# Minibinder substitutions against a Kribbella peptidase inhibitor family I36 protein

The target is a peptidase inhibitor family I36 protein from Kribbella.

Target sequence: MSLVRRTLVAAAGLLLTLGTATTVLTTANAAPVETPRTPDKVAYYVRVPSGPSVTPAIALPEPTTSPAAASRKWYPGGSLVPCEPGYACAGVPWGSGGFVFKFYSYGTYRLSYWHGSGDLTNAQTGTAAVRTLDQNGVQIGCRDPHERAFPSWDPVWYIRLTSYGC

Starting binder sequence: QDELDALLKEAEELAAGKKSNSDEQYLSYFRNKAKEIEASGDEKAREKLIQALKEFIEIIRKRQ

Predicted structure:
Amino acid sequence: MSLVRRTLVAAAGLLLTLGTATTVLTTANAAPVETPRTPDKVAYYVRVPSGPSVTPAIALPEPTTSPAAASRKWYPGGSLVPCEPGYACAGVPWGSGGFVFKFYSYGTYRLSYWHGSGDLTNAQTGTAAVRTLDQNGVQIGCRDPHERAFPSWDPVWYIRLTSYGC
Amino acid sequence: QDELDALLKEAEELAAGKKSNSDEQYLSYFRNKAKEIEASGDEKAREKLIQALKEFIEIIRKRQ
């Protein structure tokens, strides 16, 4: 039993003139300007992890992603690096400090040479999530906006940014 | 065998049995560099690779 409980009869020929001199141009497009649930003014920071205390391991490959993140920069261990609204940010130890990756575009980023543990901060807006995936692309972690984690990078093959939440 | 071969064998043994994205990538890197050094005989490159291997082994050991 599936038929219409509420029948909107499209009597399209019906000219309703109930003072429909609409003065308002329809907001023609759905402009779903959603107010952020959490104020975007809240500043978030990635705390840069410390790698081994030995001198920089120049011979060790640096951590990278494919495709490239919007930003990738090295900082001394213990630095507090802003994660601006709209980004998801990850700290990855290397040498006496670590790299901070800032991701903006939705998509899947393959990780190379990400060892140790680091800060994963989701400063994306709306419902956009940042996810960690294993070798088979199975989600092993997820953070909604304004959440943080401190994952080990060892089991993580990918980071994925999506417009939808955990 | 020399120190480089011993360290590489140790690194492979320590990484065995656990899935780690970075461990697989580092081991592949070290194997390839060791082959290049064997072909070239570049002593400075060998010393740098030994230091990198020692750091990598420390990373794995600290994980335990």
């Amino acid at each position: 039993m599936s038929l219409v409980r509420r029948t909107l009869v499209a009597a399209a020929g019906l000219l309703l003139t109930l003072g429909t001199a609409t003065t308002v141009l329809t907001t023609a497009n759905a402009a779903p300007v959603e107010t952020p649930r959490t104020p975007d003014k809240v500043a978030y920071y990635v705390r840069v992890p410390s790698g081994p205390s030995v001198t920089p391991a120049i011979a060790l490959p640096e951590p990278t992603t494919s495709p490239a993140a919007a930003s990738r920069k090295w900082y001394p261990g213990g630095s507090l690096v802003p994660c601006e609204p709209g980004y998801a940010c990850a700290g990855v130890p290397w040498g006496s400090g670590g790299f901070v990756f800032k991701f903006y575009s939705y998509g899947t980023y393959r990780l190379s040479y990400w060892h140790g543990s680091g800060d994963l901060t989701n400063a994306q807006t709306g419902t956009a999530a940042v996810r960690t995936l294993d070798q088979n692309g199975v989600q092993i972690g997820c953070r909604d906006p304004h959440e943080r984690a401190f994952p080990s990078w060892d089991p993580v093959w990918y980071i994925r940014l999506t417009s939808y939440g955990c | 065998q020399d120190e480089l071969d011993a360290l590489l064998k140790e690194a492979e043994e320590l990484a065995a049995g656990k899935k780690s994205n970075s461990d697989e990538q580092y081991l592949s890197y070290f194997r390839n560099k060791a082959k290049e050094i064997e072909a070239s005989g570049d002593e400075k490159a060998r010393e740098k690779l030994i230091q990198a291997l020692k750091e990598f082994i420390e990373i794995i050991r600290k994980r335990q």

All structures and all effects of sequence changes described here are computed predictions, not measurements.

## 1. N21L

N21L is predicted to compromise binding severely. In the parent, N21 sits at the start of the binder's helix 2 and hydrogen bonds to the backbone of target L111 and V156. It also packs against and hydrogen bonds to target W157, while its own backbone bonds to that of target D154.

With leucine, the binder no longer settles into a reliable position on the target. Leucine is close to asparagine in size but has no side-chain donor or acceptor, so it probably leaves the target's backbone groups without partners. The substitution is dropped.

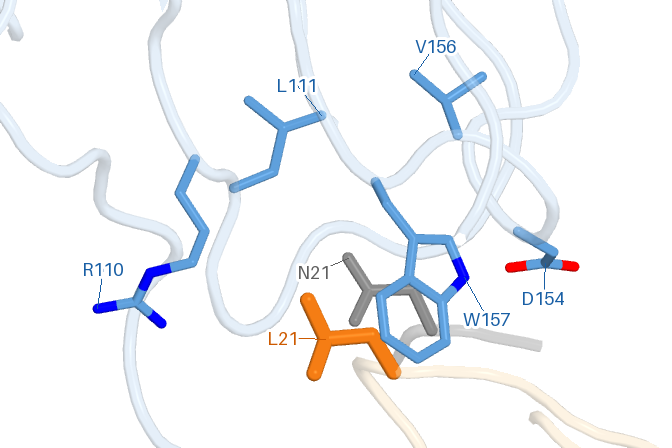
N21L is shown beside target L111, D154, V156 and W157, with the old side chain in gray, the new one in orange and target residues in blue. Throughout, dashed lines are the polar contacts of just the one model drawn; the description keeps to bonds found in a majority of the models.

## 2. F30A

If F30A is introduced, binding is expected to weaken sharply. F30, further along the binder's helix 2, lays its ring against L60 in a target loop. The alanine variant yields no dependable model of the complex.

A methyl group cannot cover a leucine as a phenyl ring does, so lost hydrophobic packing is a likely cause. The ring may also help hold the binder's helices together. The parent keeps F30.

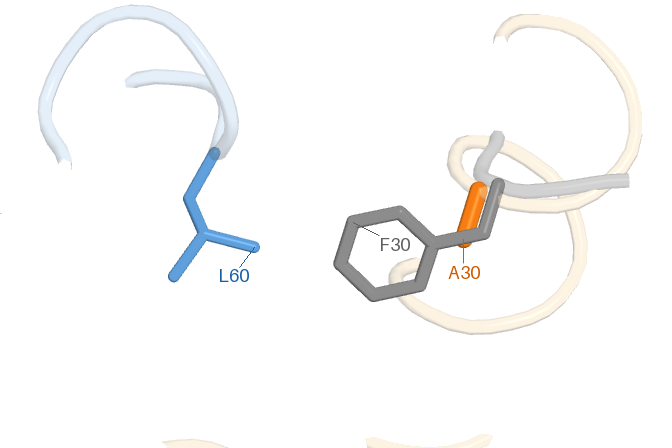
F30A is shown with target L60.

## 3. S20D

The substitution here is S20D, and the result is a far looser predicted binder than the parent. S20 lies in the binder loop leading into helix 2 and rests against target D154. With aspartate in its place, the way the binder docks becomes uncertain.

The substitution puts one carboxylate next to another, which suggests charge repulsion where the small, neutral serine fits comfortably. S20 is retained.

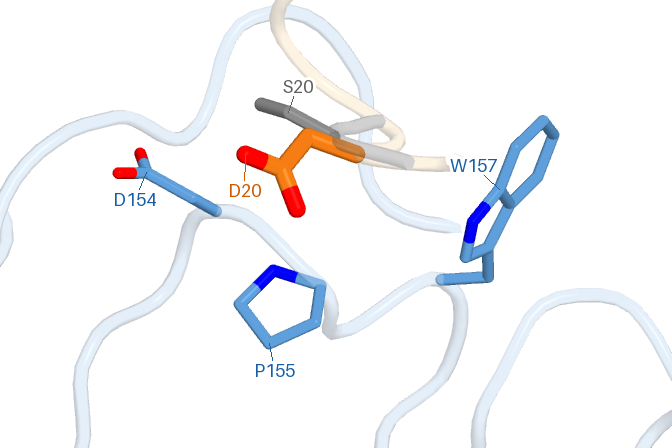
S20D is shown near target D154, P155 and W157.

## 4. E55V

In the predictions, E55V appears to boost binding. E55, on the binder's helix 3, packs against target A57, whereas the valine packs against target V54 in the same loop. Elsewhere, binder S20 gains a hydrogen bond to target D154, and binder Y29 loses its bond to the backbone of target A59.

This stretch of the target is largely nonpolar and offers no positive charge to pair with a glutamate. An uncharged side chain plausibly lies against it at less cost. E55V is carried forward into the parent.

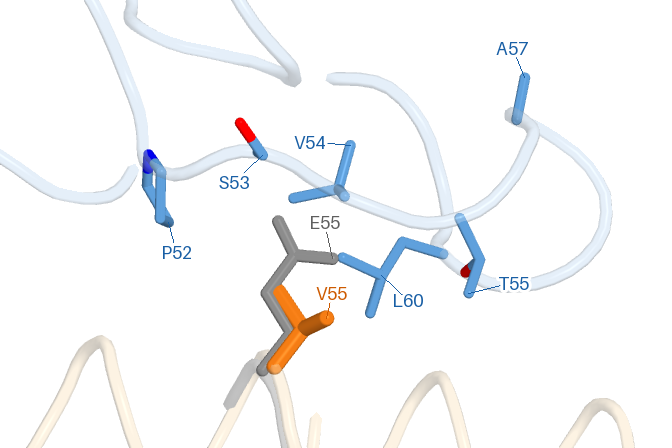
E55V is shown beside target P52, V54, A57 and L60.

## 5. S22A

With S22A in the binder, predicted binding stays about the same. S22, early in helix 2, packs against target Y113 and H115, and alanine keeps the same contacts.

The serine hydroxyl makes no hydrogen bond to the target in the parent, so a small side chain that fits against these rings seems to be enough. With no gain, the parent keeps S22.

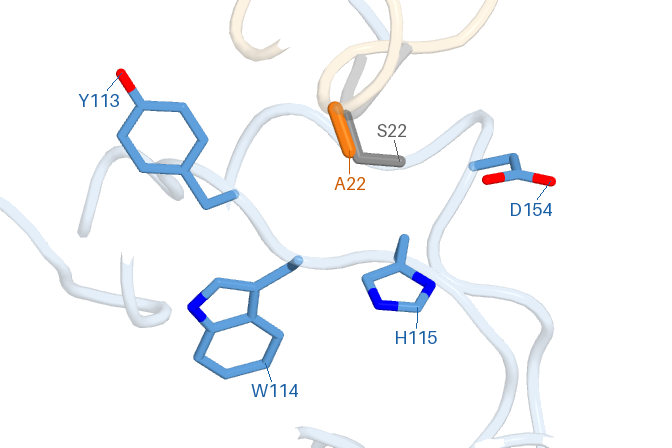
S22A is shown with target Y113, W114, H115 and D154.

## 6. E58M

E58M gives a binder that is modelled as about as tight as the parent. Position 58 is on the binder's helix 3, and neither glutamate nor methionine holds a consistent contact with the target from there.

Trading a charge for a hydrophobic side chain presumably helps only where that side chain has a surface to lie on. The substitution is not kept.

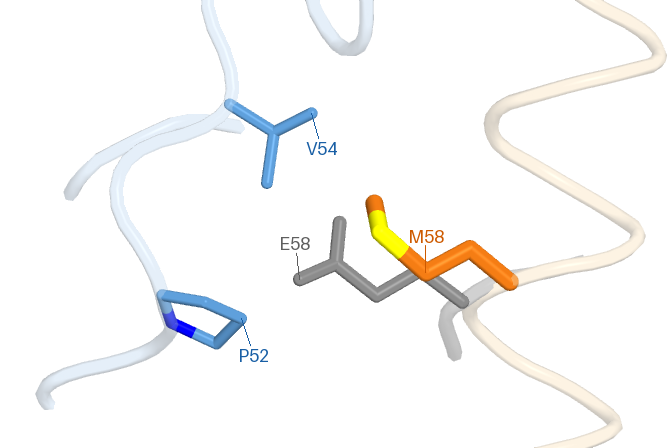
E58M is shown with target P52 and V54.

## 7. Y26F

Y26F appears to be neutral for predicted binding. Y26, on the binder's helix 2, packs against target L60, P61, Y113 and H115, and in this parent it also hydrogen bonds to the backbone of target P61. Phenylalanine preserves all of the packing but loses that bond, and the bond between binder S20 and target D154 disappears too.

The ring therefore seems to matter more than the hydroxyl. The parent stays as it is, with Y26.

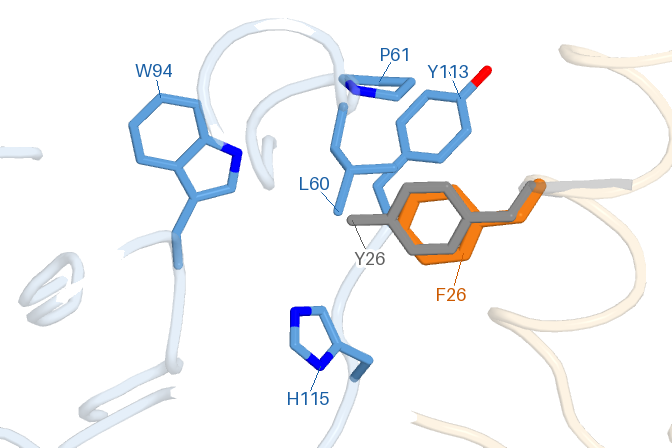
Y26F is shown among target L60, P61, Y113 and H115.

## 8. V55Q

If V55Q is introduced, binding is predicted to improve. The valine on the binder's helix 3 packs against target V54, and glutamine keeps that contact while also reaching target L60. Nearby, binder Y26 gains a hydrogen bond to target H115.

Glutamine has roughly the length of the original glutamate without its charge, and it suits a helix better than the branched valine does. Taken together, the variants suggest that this position prefers a neutral side chain, ideally one with some reach. V55Q is carried forward into the parent.

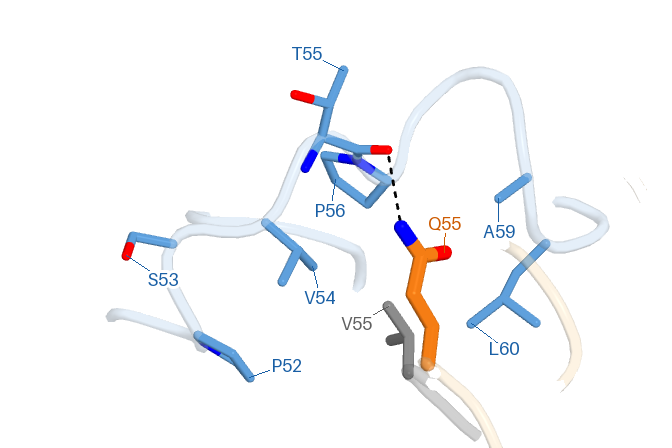
V55Q is shown beside target V54, P56, A59 and L60.

## 9. Y26F

Y26F is evaluated on the parent that now carries Q55, and the variant is expected to bind about as tightly as that parent. Here binder Y26 packs against target L60, P61 and Y113 and hydrogen bonds to target H115. Phenylalanine keeps the packing and gives up the bond.

The tyrosine has a different hydrogen-bond partner than in step 7, yet its hydroxyl again looks dispensable. Such a bond may only just repay the cost of taking the hydroxyl out of water. Y26 remains.

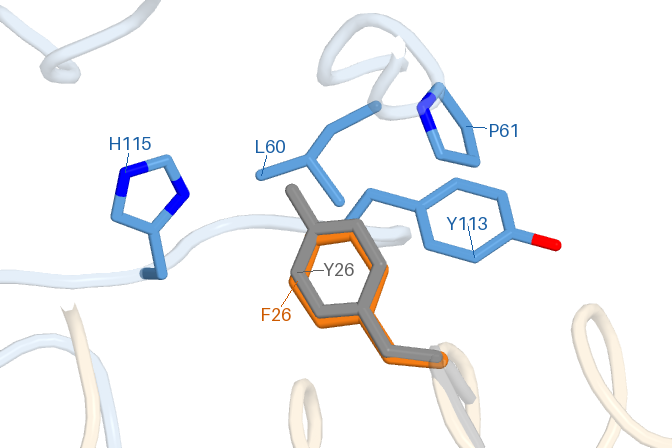
Y26F in the Q55 parent is shown with target L60, P61, Y113 and H115.

## 10. Y26M

By prediction, Y26M greatly weakens binding. Methionine still packs against target L60 and P61, but it loses the tyrosine's contact with target Y113 and its bond to target H115. Packing also disappears between binder S22 and target Y113, binder A52 and target A59, and binder Q55 and target L60.

New hydrogen bonds, from binder S22 to target D154 and from binder Y29 to the backbone of target A59, do not compensate. Since phenylalanine is tolerated, the likely problem is the missing ring, whose flat, rigid shape spans the space between the target's L60 and Y113 loops. The substitution is dropped.

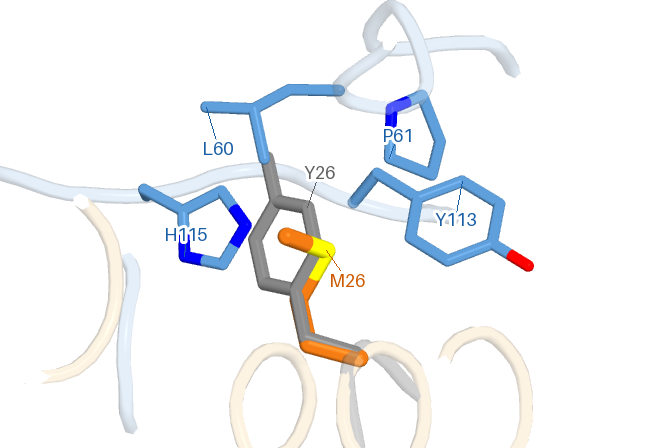
Y26M is shown with target L60, P61, Y113 and H115.

## 11. N21G

If N21G is made, modelled binding falls steeply. Glycine preserves the backbone-to-backbone bond with target D154, which needs no side chain. The asparagine's bonds to target L111, V156 and W157 are gone, along with its packing on that tryptophan, and binder S20 loses its bond to target D154.

Glycine adds no bulk, so crowding cannot account for this result. Read with step 1, it points to the asparagine amide itself as the important feature, although glycine may also loosen the start of the helix. N21 is retained.

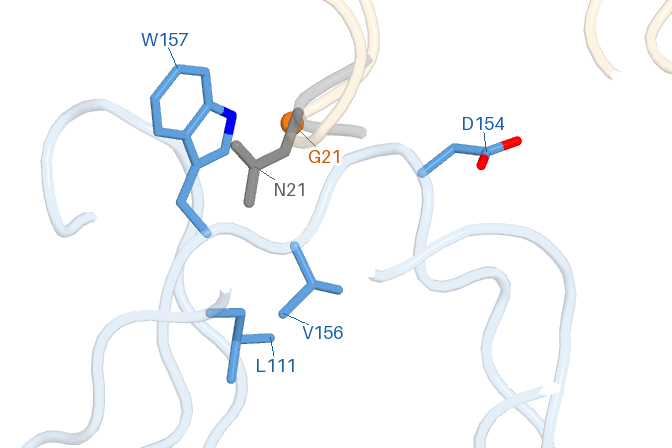
N21G is shown with target L111, D154, V156 and W157.

## 12. Y26S

The next substitution is Y26S, which makes a much looser predicted binder than the parent. Serine still hydrogen bonds to target H115 but loses the packing against target L60, P61 and Y113. Binder S22 and Q55 come away from target Y113 and L60 respectively. The hydrogen bond to target D154 passes from binder S20 to S22, and binder E24 picks up a contact with target W157.

This is the complement of Y26F. A ring without the hydroxyl is tolerated, while a hydroxyl without the ring is not, which supports aromatic packing as the main job of position 26. The parent keeps Y26.

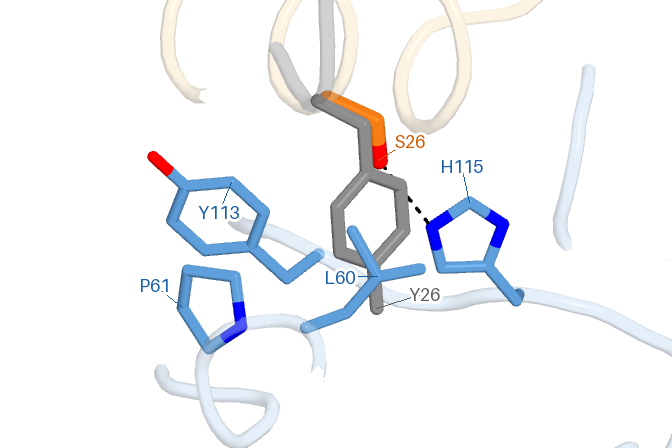
Y26S is shown with target L60, P61, Y113 and H115.

## 13. K48A

K48A appears to compromise predicted binding heavily. K48, on the binder's helix 3, only grazes target A59, and the same is true of alanine. The changes are elsewhere: binder Y26 loses its bond to target H115, and binder I59 stops packing against that histidine.

The contacts at position 48 do not explain an effect this large. An indirect shift in how the helices sit is possible but unproven. K48 is retained.

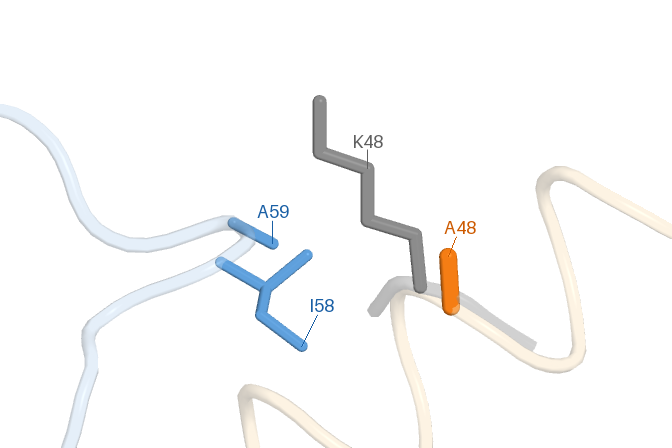
K48A is shown near target I58 and A59.

## 14. N21R

If N21R is introduced, binding is expected to become far weaker. No trustworthy docked arrangement emerges, so none of the contacts that binder N21 makes with target L111, D154, V156 and W157 can be assumed to survive.

Arginine is rich in hydrogen-bond donors and could in principle pair with target D154. However, it is much longer than asparagine and has no side-chain acceptor, so it probably cannot match the same partners. Polarity alone seems insufficient, and the substitution is dropped.

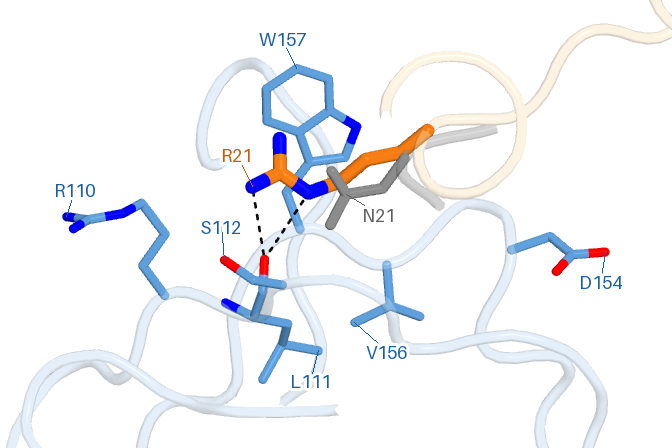
N21R is shown with target R110, L111, D154, V156 and W157.

## 15. N21I

With N21I under evaluation, the result is a far looser computed binder than the parent. As with leucine and arginine, the binder finds no well-defined placement on the target.

Isoleucine is branched and nonpolar, and cannot replace the asparagine's bonds to target L111, V156 and W157. The hydrophobic side chains of those target residues might suggest a greasy pocket, but binder N21 engages them mainly through their polar atoms. N21 stays.

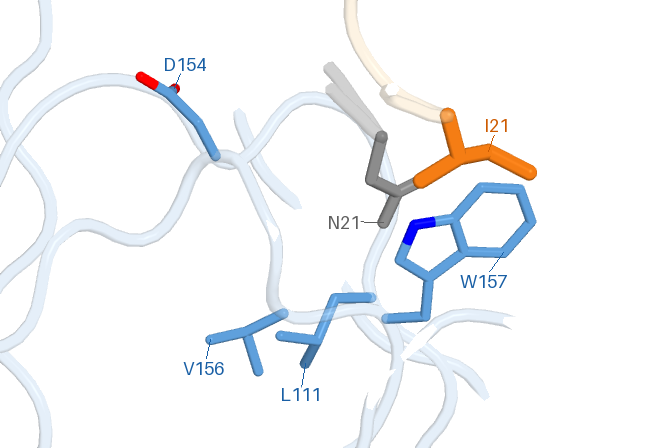
N21I is shown with target L111, D154, V156 and W157.

## 16. F56L

The predictions suggest that F56L strongly compromises binding. F56, on the binder's helix 3, makes only glancing contact with target L60, and leucine has no persistent target contact. Binder Q55 also loses its packing on target L60, and binder Y26 loses its bond to target H115.

The direct contact seems too slight to explain the result. The ring may instead support the packing between the binder's helices, keeping neighboring side chains in position. F56 is retained.

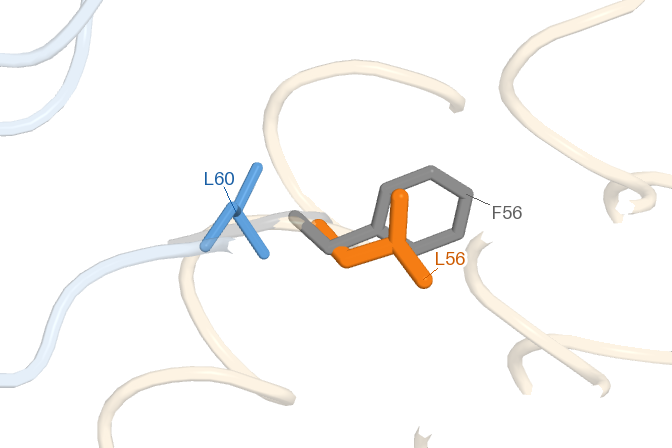
F56L is shown with target L60.

## 17. Q25A

If Q25A is introduced, predicted binding weakens greatly. Q25 sits one helical turn from N21 in the binder, hydrogen bonds to the backbone of target L111 and Y113, and packs against target S112 and Y113. Alanine keeps only the packing on target Y113. Hydrogen bonds are also lost between binder S20 and target D154, binder N21 and target W157, and binder Y26 and target H115.

The glutamine amide can both donate to and accept from the exposed edge of the target's short strand. The wider losses suggest that it also steadies the surrounding interface. The parent keeps Q25.

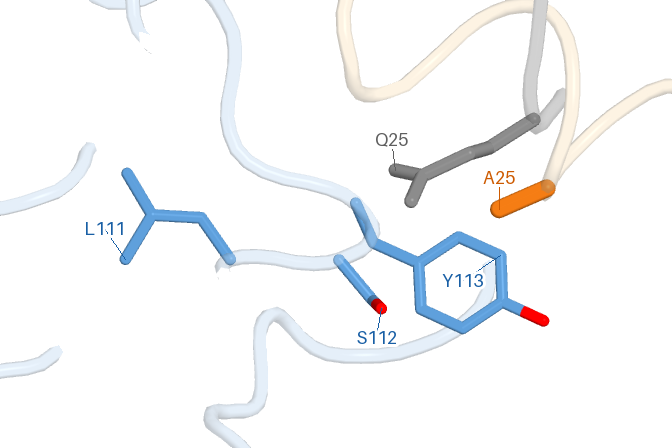
Q25A is shown with target L111, S112 and Y113.

## The best design

The best design is the parent from step 8. It differs from the start only by E55Q, reached by way of valine. It is predicted to bind far better than the starting design, and its interface is modelled with confidence.

Final sequence: QDELDALLKEAEELAAGKKSNSDEQYLSYFRNKAKEIEASGDEKAREKLIQALKQFIEIIRKRQ

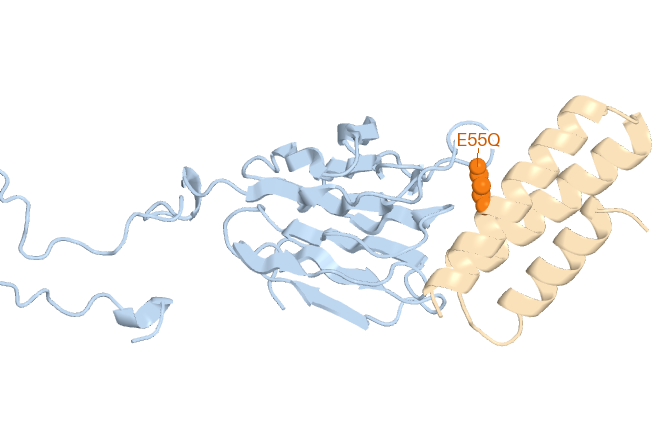
The final complex is shown with the target in pale blue, the binder in pale orange and the side chain that differs from the start as orange spheres.

## What this target wants from a binder

The predictions favor a binder whose helix 2 presents polar amides followed by aromatic rings. Binder N21 and Q25 hydrogen bond to the target backbone at L111, Y113 and V156, and no replacement tried for either is tolerated. Binder position 26 needs an aromatic ring, tyrosine or phenylalanine, against target L60, P61 and Y113, while binder F30 covers target L60.

Around this core, the predictions favor a neutral side chain at binder position 55, with glutamine the best of those tried against target V54 and L60. Serine suits binder position 20 beside target D154, serine or alanine serves at 22, and methionine at 58 makes little difference. Binder R63 forms a salt bridge with target D154, and binder Y29, Q51, A52 and I59 add packing, but their importance is untested.

The predictions disfavor negative charge at binder positions 20 and 55, removal of the amides at 21 and 25, and loss of the rings at 26 and 30. They also favor keeping binder K48 and F56, where substitution is costly despite minimal contact with the target.